Interviewer: The target is a bacterial methylated-DNA--protein-cysteine methyltransferase.

Target sequence: MSQFVSNYLSPLGGIVLAADEEGLTGLWFEGQKYFGGGLSEEAQEEETESIRSAKRWLDVYFSGREPDFTPPLHLTGTLFRCAVWKRLMEIPYGETTTYGEIAKELSAGGGTEKMSAQAVGGAVGHNPVSIIVPCHRVVGSRGQLTGYAGGLERKRSLLELERRQR

Starting minibinder: NLDEEKELRLMKLYIRLFKKRVEEFEELLPNLKKMAKNSSGKGAEEYIEKFKIYYKNYLESKKELKEQIKEYEKEEKKEKKKKKR

The predicted pose of the binder on its target:
């Protein structure tokens, strides 16, 4: 499957968007951890419809409003990672949840909480589509910002933006 | 070898993307300045603030581009030395 990439200029730094024929496969801040994960060296510079949809989404988001649509997404990974990313998509704009709560929900009310929360943290950190898949909305049990692939300052800014909506 | 050649091609892709990003900032920044001049009060202040934010990002992108080019040239030299041996 061919991959396509394009730049987006955000107030929090440069972003690279990636997509294939099925949808958006990547959204990375410049300099973030795991930048470009899964990107093919054969990727071409082209603004596909999925990328244009993502840019429109980002325009609305950075204006301080909740977008009322979701660009087509094509997320690939282990069954566990995809389950975590699907759960992230359910966290409402302006709200947060914890690594432990996600771990409980995915463990069918079972497993050891610490071990499940660590595994959830790993999956959250490997989210290939920042912002649209809202890994920034996952915090520690006391509300602490424990980590973010794009850096804690970006995580704080995203959460503040969502709280300031009007 | 094949893995190193793929890495060099990926580095080339990033350099092209980051060059285009720098060019996009160079187009955006004068437009923000023009919008600030054509506005008054709070509107002008908002465009000035956007200019400051994006100017900082622009400088960071230029620095990153220079570092990426330097790293690419370093890796390209290593690959050429390997082919001669």

Designer: Every structure and binding effect discussed here is inferred by computation, not observed in an experiment.

Interviewer: What does Y14W do in the binder's first helix?

Designer: It is expected to reduce affinity sharply. Binder Y14 rests against target F35 and L39, but with tryptophan the binder has no reliably predicted placement. The larger indole may fit poorly against this loop, even though it keeps the position aromatic.

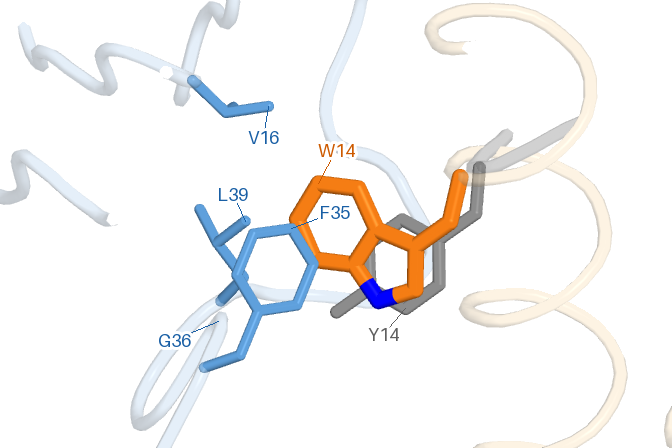
Y14W near target F35, G36 and L39, with the old side chain gray, the new one orange and target residues blue. These views use one predicted model apiece and draw its polar contacts as dashes; a bond that most other predictions lack is treated as absent in the text.

Interviewer: What about L13T/F25A/N57M?

Designer: The modelled interface deteriorates badly, leaving the binding geometry uncertain. In the parent, the best design so far, L13 touches target V5 and A43, F25 covers target L9, and N57 hydrogen-bonds to the backbone of target S10 and P11. The variant shrinks hydrophobic side chains and removes the bonding amide, any of which could matter.

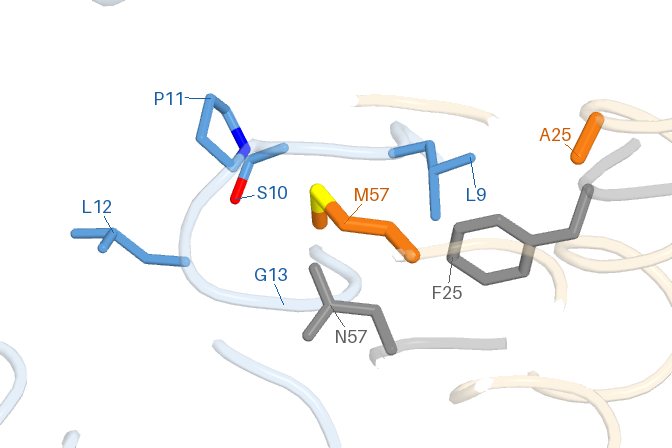
N57M and F25A beside target L9, S10 and P11.

Interviewer: How does L13A/K20V/R21E/E24Q fare?

Designer: A large reduction in affinity is expected, and no dependable complex emerges. Binder R21 forms a salt bridge with target E30 and hydrogen-bonds to target N7 and the I15 backbone. Glutamate would face E30 with a like charge. That is a plausible cause, though the simultaneous changes at binder 13, 20 and 24 prevent a firm assignment.

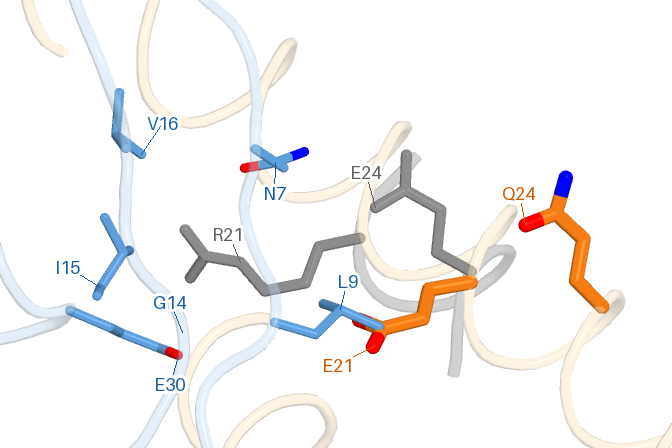
R21E and E24Q laid onto the parent's pose, near target N7, L9 and E30.

Interviewer: And R21H/Y54S/S61H, spanning both helices?

Designer: Here the modelled interface deteriorates severely, with no clear docking arrangement. Histidine lacks the reach and dependable charge of binder R21. In the second helix, serine gives up the ring that Y54 lays against target S10 and P11, while histidine replaces the small S61 hydroxyl bonded to target E30. Their separate effects are unknown.

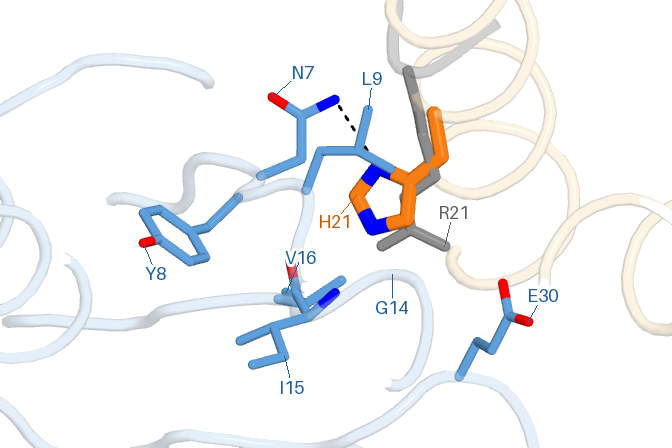
R21H near target N7, L9, I15 and E30.

Interviewer: What happens with K6P/E24Y/E60Q?

Designer: Affinity is expected to be greatly reduced. Binder K6 lies against target E41, E24 meets target L9, and E60 only grazes target E30. The variant cannot be placed with confidence, so its new contacts are unknown. Proline could disturb the first helix, or tyrosine could be too bulky beside L9.

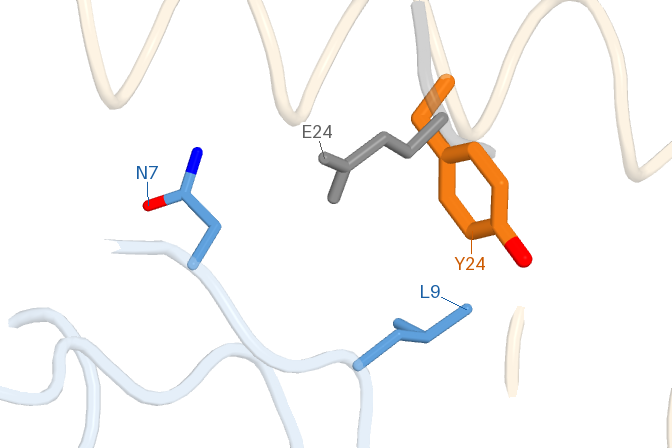
E24Y beside target N7 and L9.

Interviewer: What does E24L do?

Designer: The modelled interface improves greatly, and this variant becomes the parent. Binder position 24 still touches target L9, but now leucine meets leucine. That probably offers hydrophobic contact without the cost of shielding a carboxylate from water. Elsewhere, binder S61 gains a backbone hydrogen bond with target E30, and binder R21 loses its bond to the target I15 backbone.

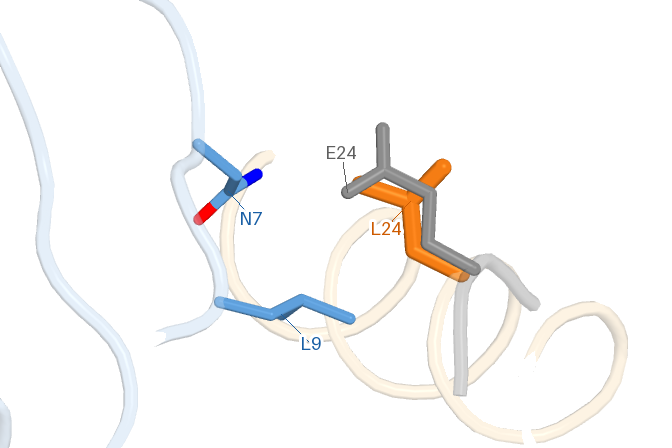
E24L beside target N7 and L9.

Interviewer: With L24 in place, what about R21A/K34A/E64I?

Designer: This is expected to enhance affinity, so all three mutations carry forward. Binder A21 gives up the salt bridge to target E30 and hardly reaches the surface. However, I64 keeps touching E30 without the like charge that E64 brought. Binder position 34 has no lasting contact either way.

Binder Y14 also gains a hydrogen bond to the target G36 backbone, L17 reaches target V16, and F18 meets target E30, although S61 loses its new backbone bond. Less repulsion and closer seating may outweigh the lost salt bridge, but no mutation is isolated.

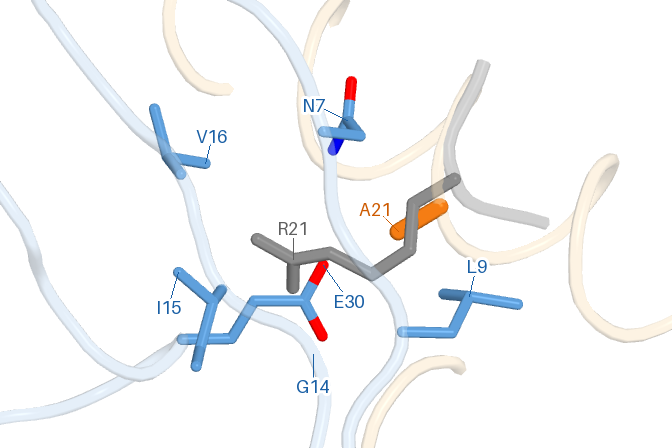
R21A near target N7, L9 and E30.

Interviewer: Where does L10Q/L17K/I53W lead?

Designer: To a marked deterioration of the modelled interface, with the binder's position unresolved. In the parent, L17 sits against target V5, V16 and E45, L10 against target E41, and I53 against target P11. Lysine would bring a charge next to the valines, which may be costly, though the polar glutamine or bulky tryptophan could also contribute.

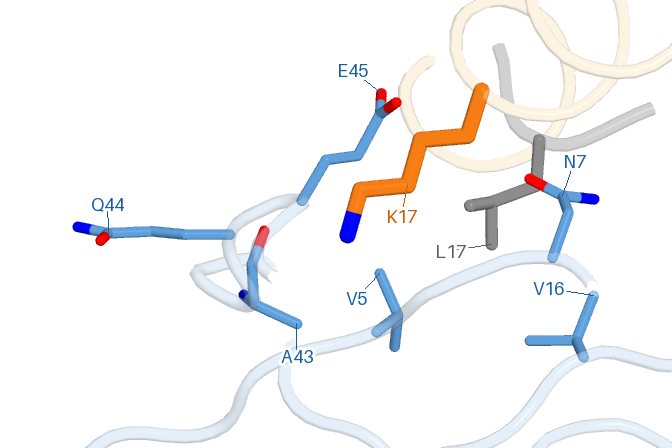
L17K laid onto the parent's pose, near target V5, V16 and E45.

Interviewer: How about Y14S/F18K/Y54T/S61K?

Designer: Expected affinity is strongly reduced, and no trustworthy arrangement is found. The variant strips aromatic rings from the binder: Y14 against target F35 and G36, F18 against target E30 and F35, and Y54 along target L9 to P11. It also replaces the S61 hydroxyl bonded to target E30. Losing so much contact surface together may be too much.

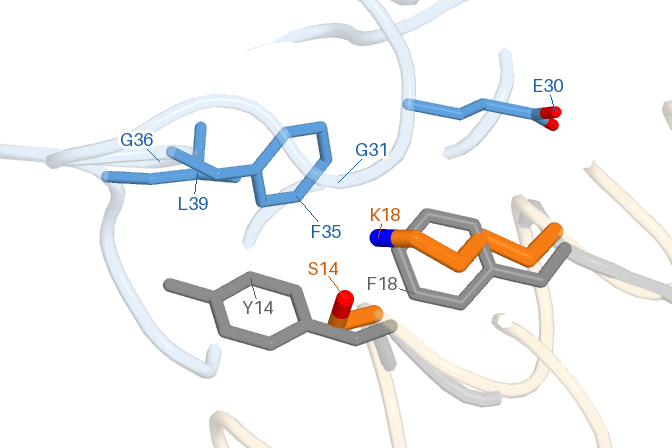
Y14S and F18K laid onto the parent's pose, near target E30, F35 and G36.

Interviewer: What about S40G, in the binder's loop?

Designer: The modelled interface deteriorates sharply, and the docking becomes uncertain. Binder S40 has no persistent contact with the target, so the contacts do not explain this. Glycine might loosen the connection between the helices, but that is conjecture.

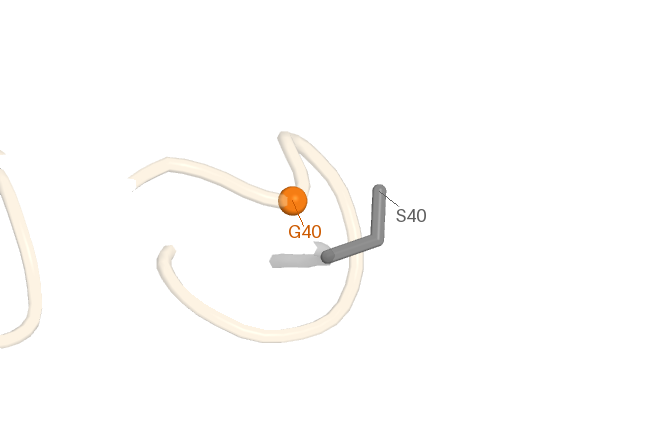
S40G laid onto the parent's pose, with no target residue near enough to be drawn.

Interviewer: And K6Y/R9E/L13M/L28F in the first helix?

Designer: That combination is expected to reduce affinity substantially. Binder K6 and R9 both touch target E41, with R9 forming a salt bridge, so removing their positive charges and adding a negative one could turn attraction into repulsion. The variant also alters binder L13 beside target L39 and binder L28 beside target L9. Without a credible bound structure, the cause stays open.

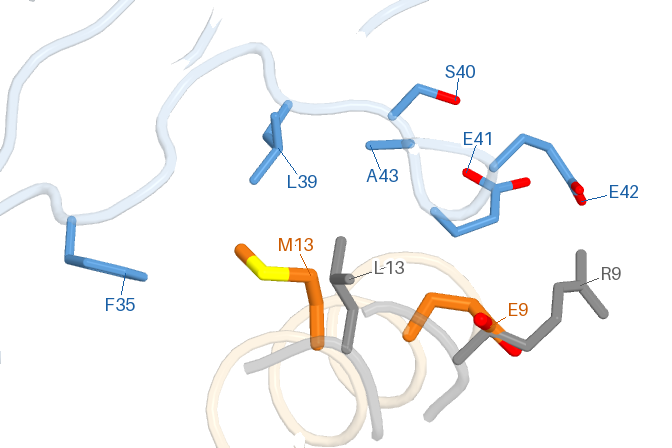
L13M and R9E laid onto the parent's pose, near target L39 and E41.

Interviewer: What comes of K20L/L24V/N57Y/S61K?

Designer: The modelled interface deteriorates heavily, with no settled orientation. Binder K20 touches target N7, and L24 touches target N7 and L9, which the shorter valine may struggle to reach. Tyrosine and lysine also replace the compact binder groups that hydrogen-bond to the target's S10 and P11 backbone and to its E30. Crowding there is another possibility.

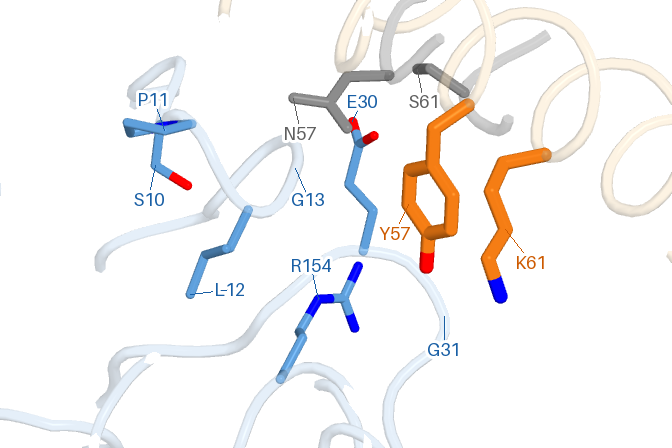
N57Y and S61K laid onto the parent's pose, near target S10, P11 and E30.

Interviewer: What does Y14K/F18H/P30A/M35K do?

Designer: The modelled interface improves, making this the new parent. Binder K14 still touches target F35 and hydrogen-bonds to its backbone, where tyrosine bonded to that of target G36. Binder H18 keeps a ring against target E30 and F35 while adding a hydrogen bond to E30, and binder F25 gains contact with target G14.

These polar groups seem to suit the loop's acceptors. Binder positions 30 and 35 stay clear of the target, but removing proline may steady the helix, so the credit cannot be divided.

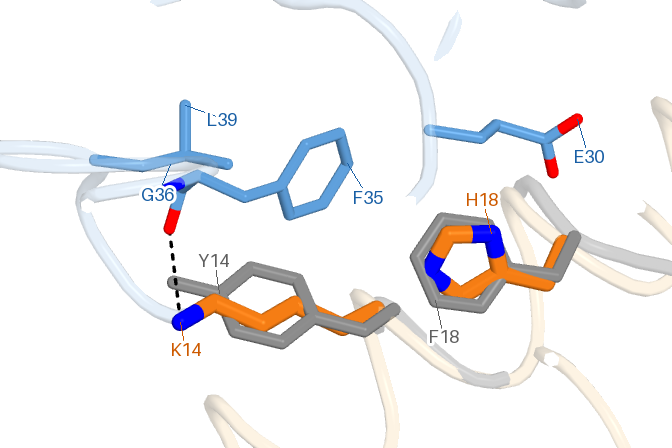
Y14K and F18H near target E30, F35 and G36.

Interviewer: What about Y54F?

Designer: Expected affinity is essentially unchanged, and the parent keeps tyrosine. Either binder ring lies along target L9, S10 and P11, suggesting that the hydroxyl adds little.

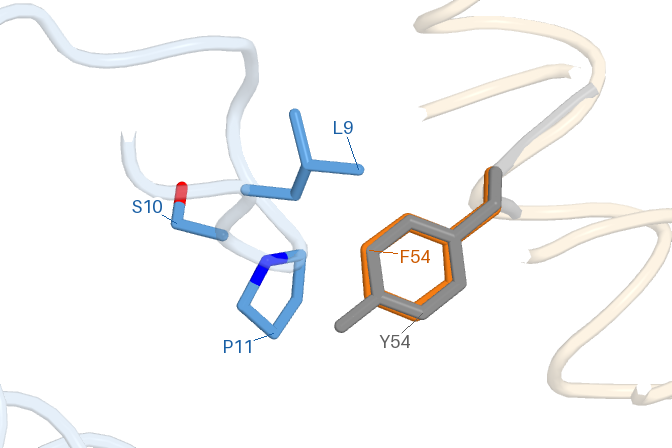
Y54F beside target L9, S10 and P11.

Interviewer: How does L17Y/H18R/A21R turn out?

Designer: It is expected to reduce affinity considerably, and its placement is unreliable. All three side chains grow: binder 17 against target V5 and V16, binder 18 at its hydrogen bond with target E30, and binder 21 close to that same glutamate. Earlier parents accommodated R21, so crowding from the combination is a likelier explanation than arginine being excluded there.

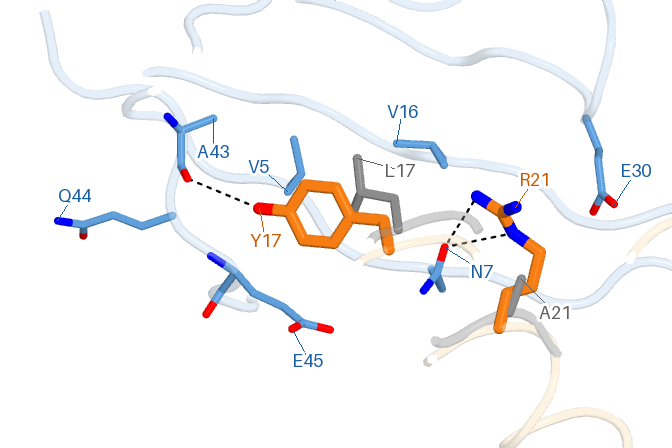
L17Y and A21R near target V5, V16 and E30.

Interviewer: And R16M?

Designer: The modelled interface holds about level, so the parent is retained. Binder R16 forms a salt bridge with target E45, whereas methionine makes no sustained contact. The bridge apparently contributes little, perhaps because water competes for both charges.

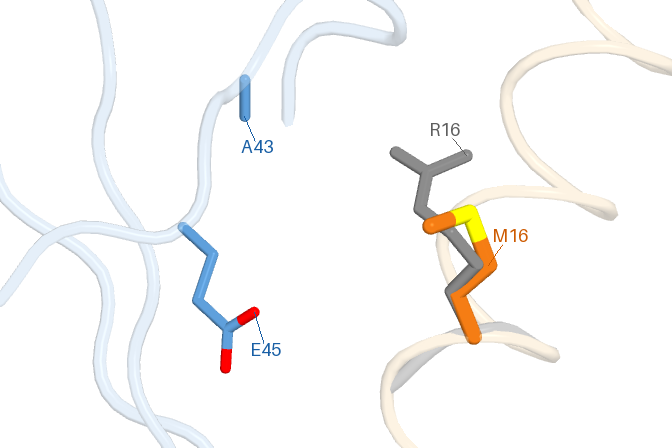
R16M near target A43 and E45.

Interviewer: What happens with L13I/K14R/A21D/S61A?

Designer: The modelled interface deteriorates greatly, and the parent stands. Binder D21 hydrogen-bonds to target N7 but puts a negative charge near target E30, while A61 loses serine's hydrogen bond to E30. Binder K6 loses contact with target E41, and L10 with target L39 and E41.

Binder R14 preserves lysine's contacts, and I13 extends from target L39 to S40 and E41. Binder L17 also reaches target F35, and H18 bonds to the target G31 backbone. These gains evidently do not compensate, and the poorer match around E30 is one plausible reason.

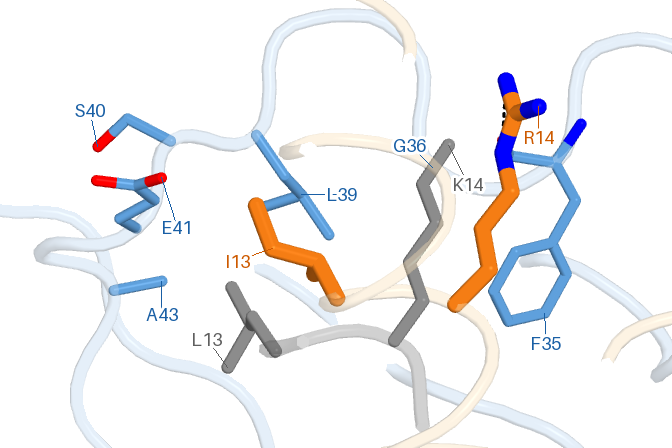
L13I and K14R near target F35, L39 and E41.

Interviewer: Which design is best overall?

Designer: The one carrying Y14K/F18H/R21A/E24L/P30A/K34A/M35K/E64I. Its interface is confidently predicted, and it is expected to enhance affinity greatly over the start.

Final sequence: NLDEEKELRLMKLKIRLHKKAVELFEELLANLKAKAKNSSGKGAEEYIEKFKIYYKNYLESKKILKEQIKEYEKEEKKEKKKKKR

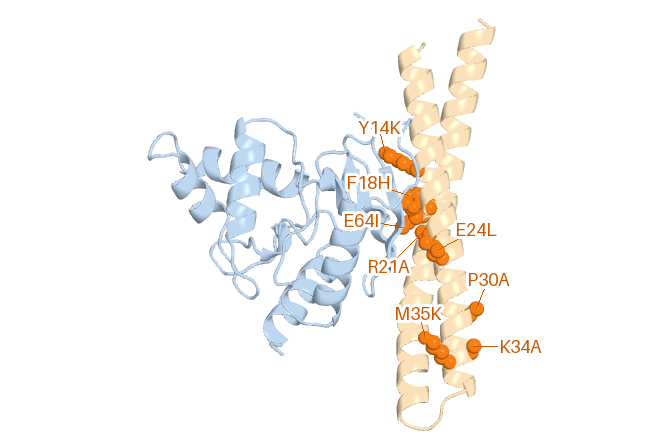
The final complex, with the target pale blue, the binder pale orange and side chains that differ from the start as orange spheres.

Interviewer: What does this target want from a binder?

Designer: The predictions favor hydrophobic cover for the target's strands: binder L24, F25 and L28 around target L9, and binder L17 against target V5 and V16. Leucine at 24 has the clearest individual support. Along target L9 to P11, they favor an aromatic ring at binder 54, with I53 nearby and the N57 amide bonding to the backbone.

Around target E30, the favored design uses neutral binder partners: H18 and S61 for hydrogen bonds, a small A21 and a nonpolar I64. Binder K14 engages target F35, L10 and L13 cover target L39, and K6 and R9 complement target E41. The salt bridge from binder 16 appears dispensable.

The predictions disfavor tryptophan at binder 14 and glycine at binder 40. With less certainty, because the mutations came in groups, they also argue against acidic residues facing target E30 or E41, charge or extra bulk at binder 17, and removing several contacting rings at once.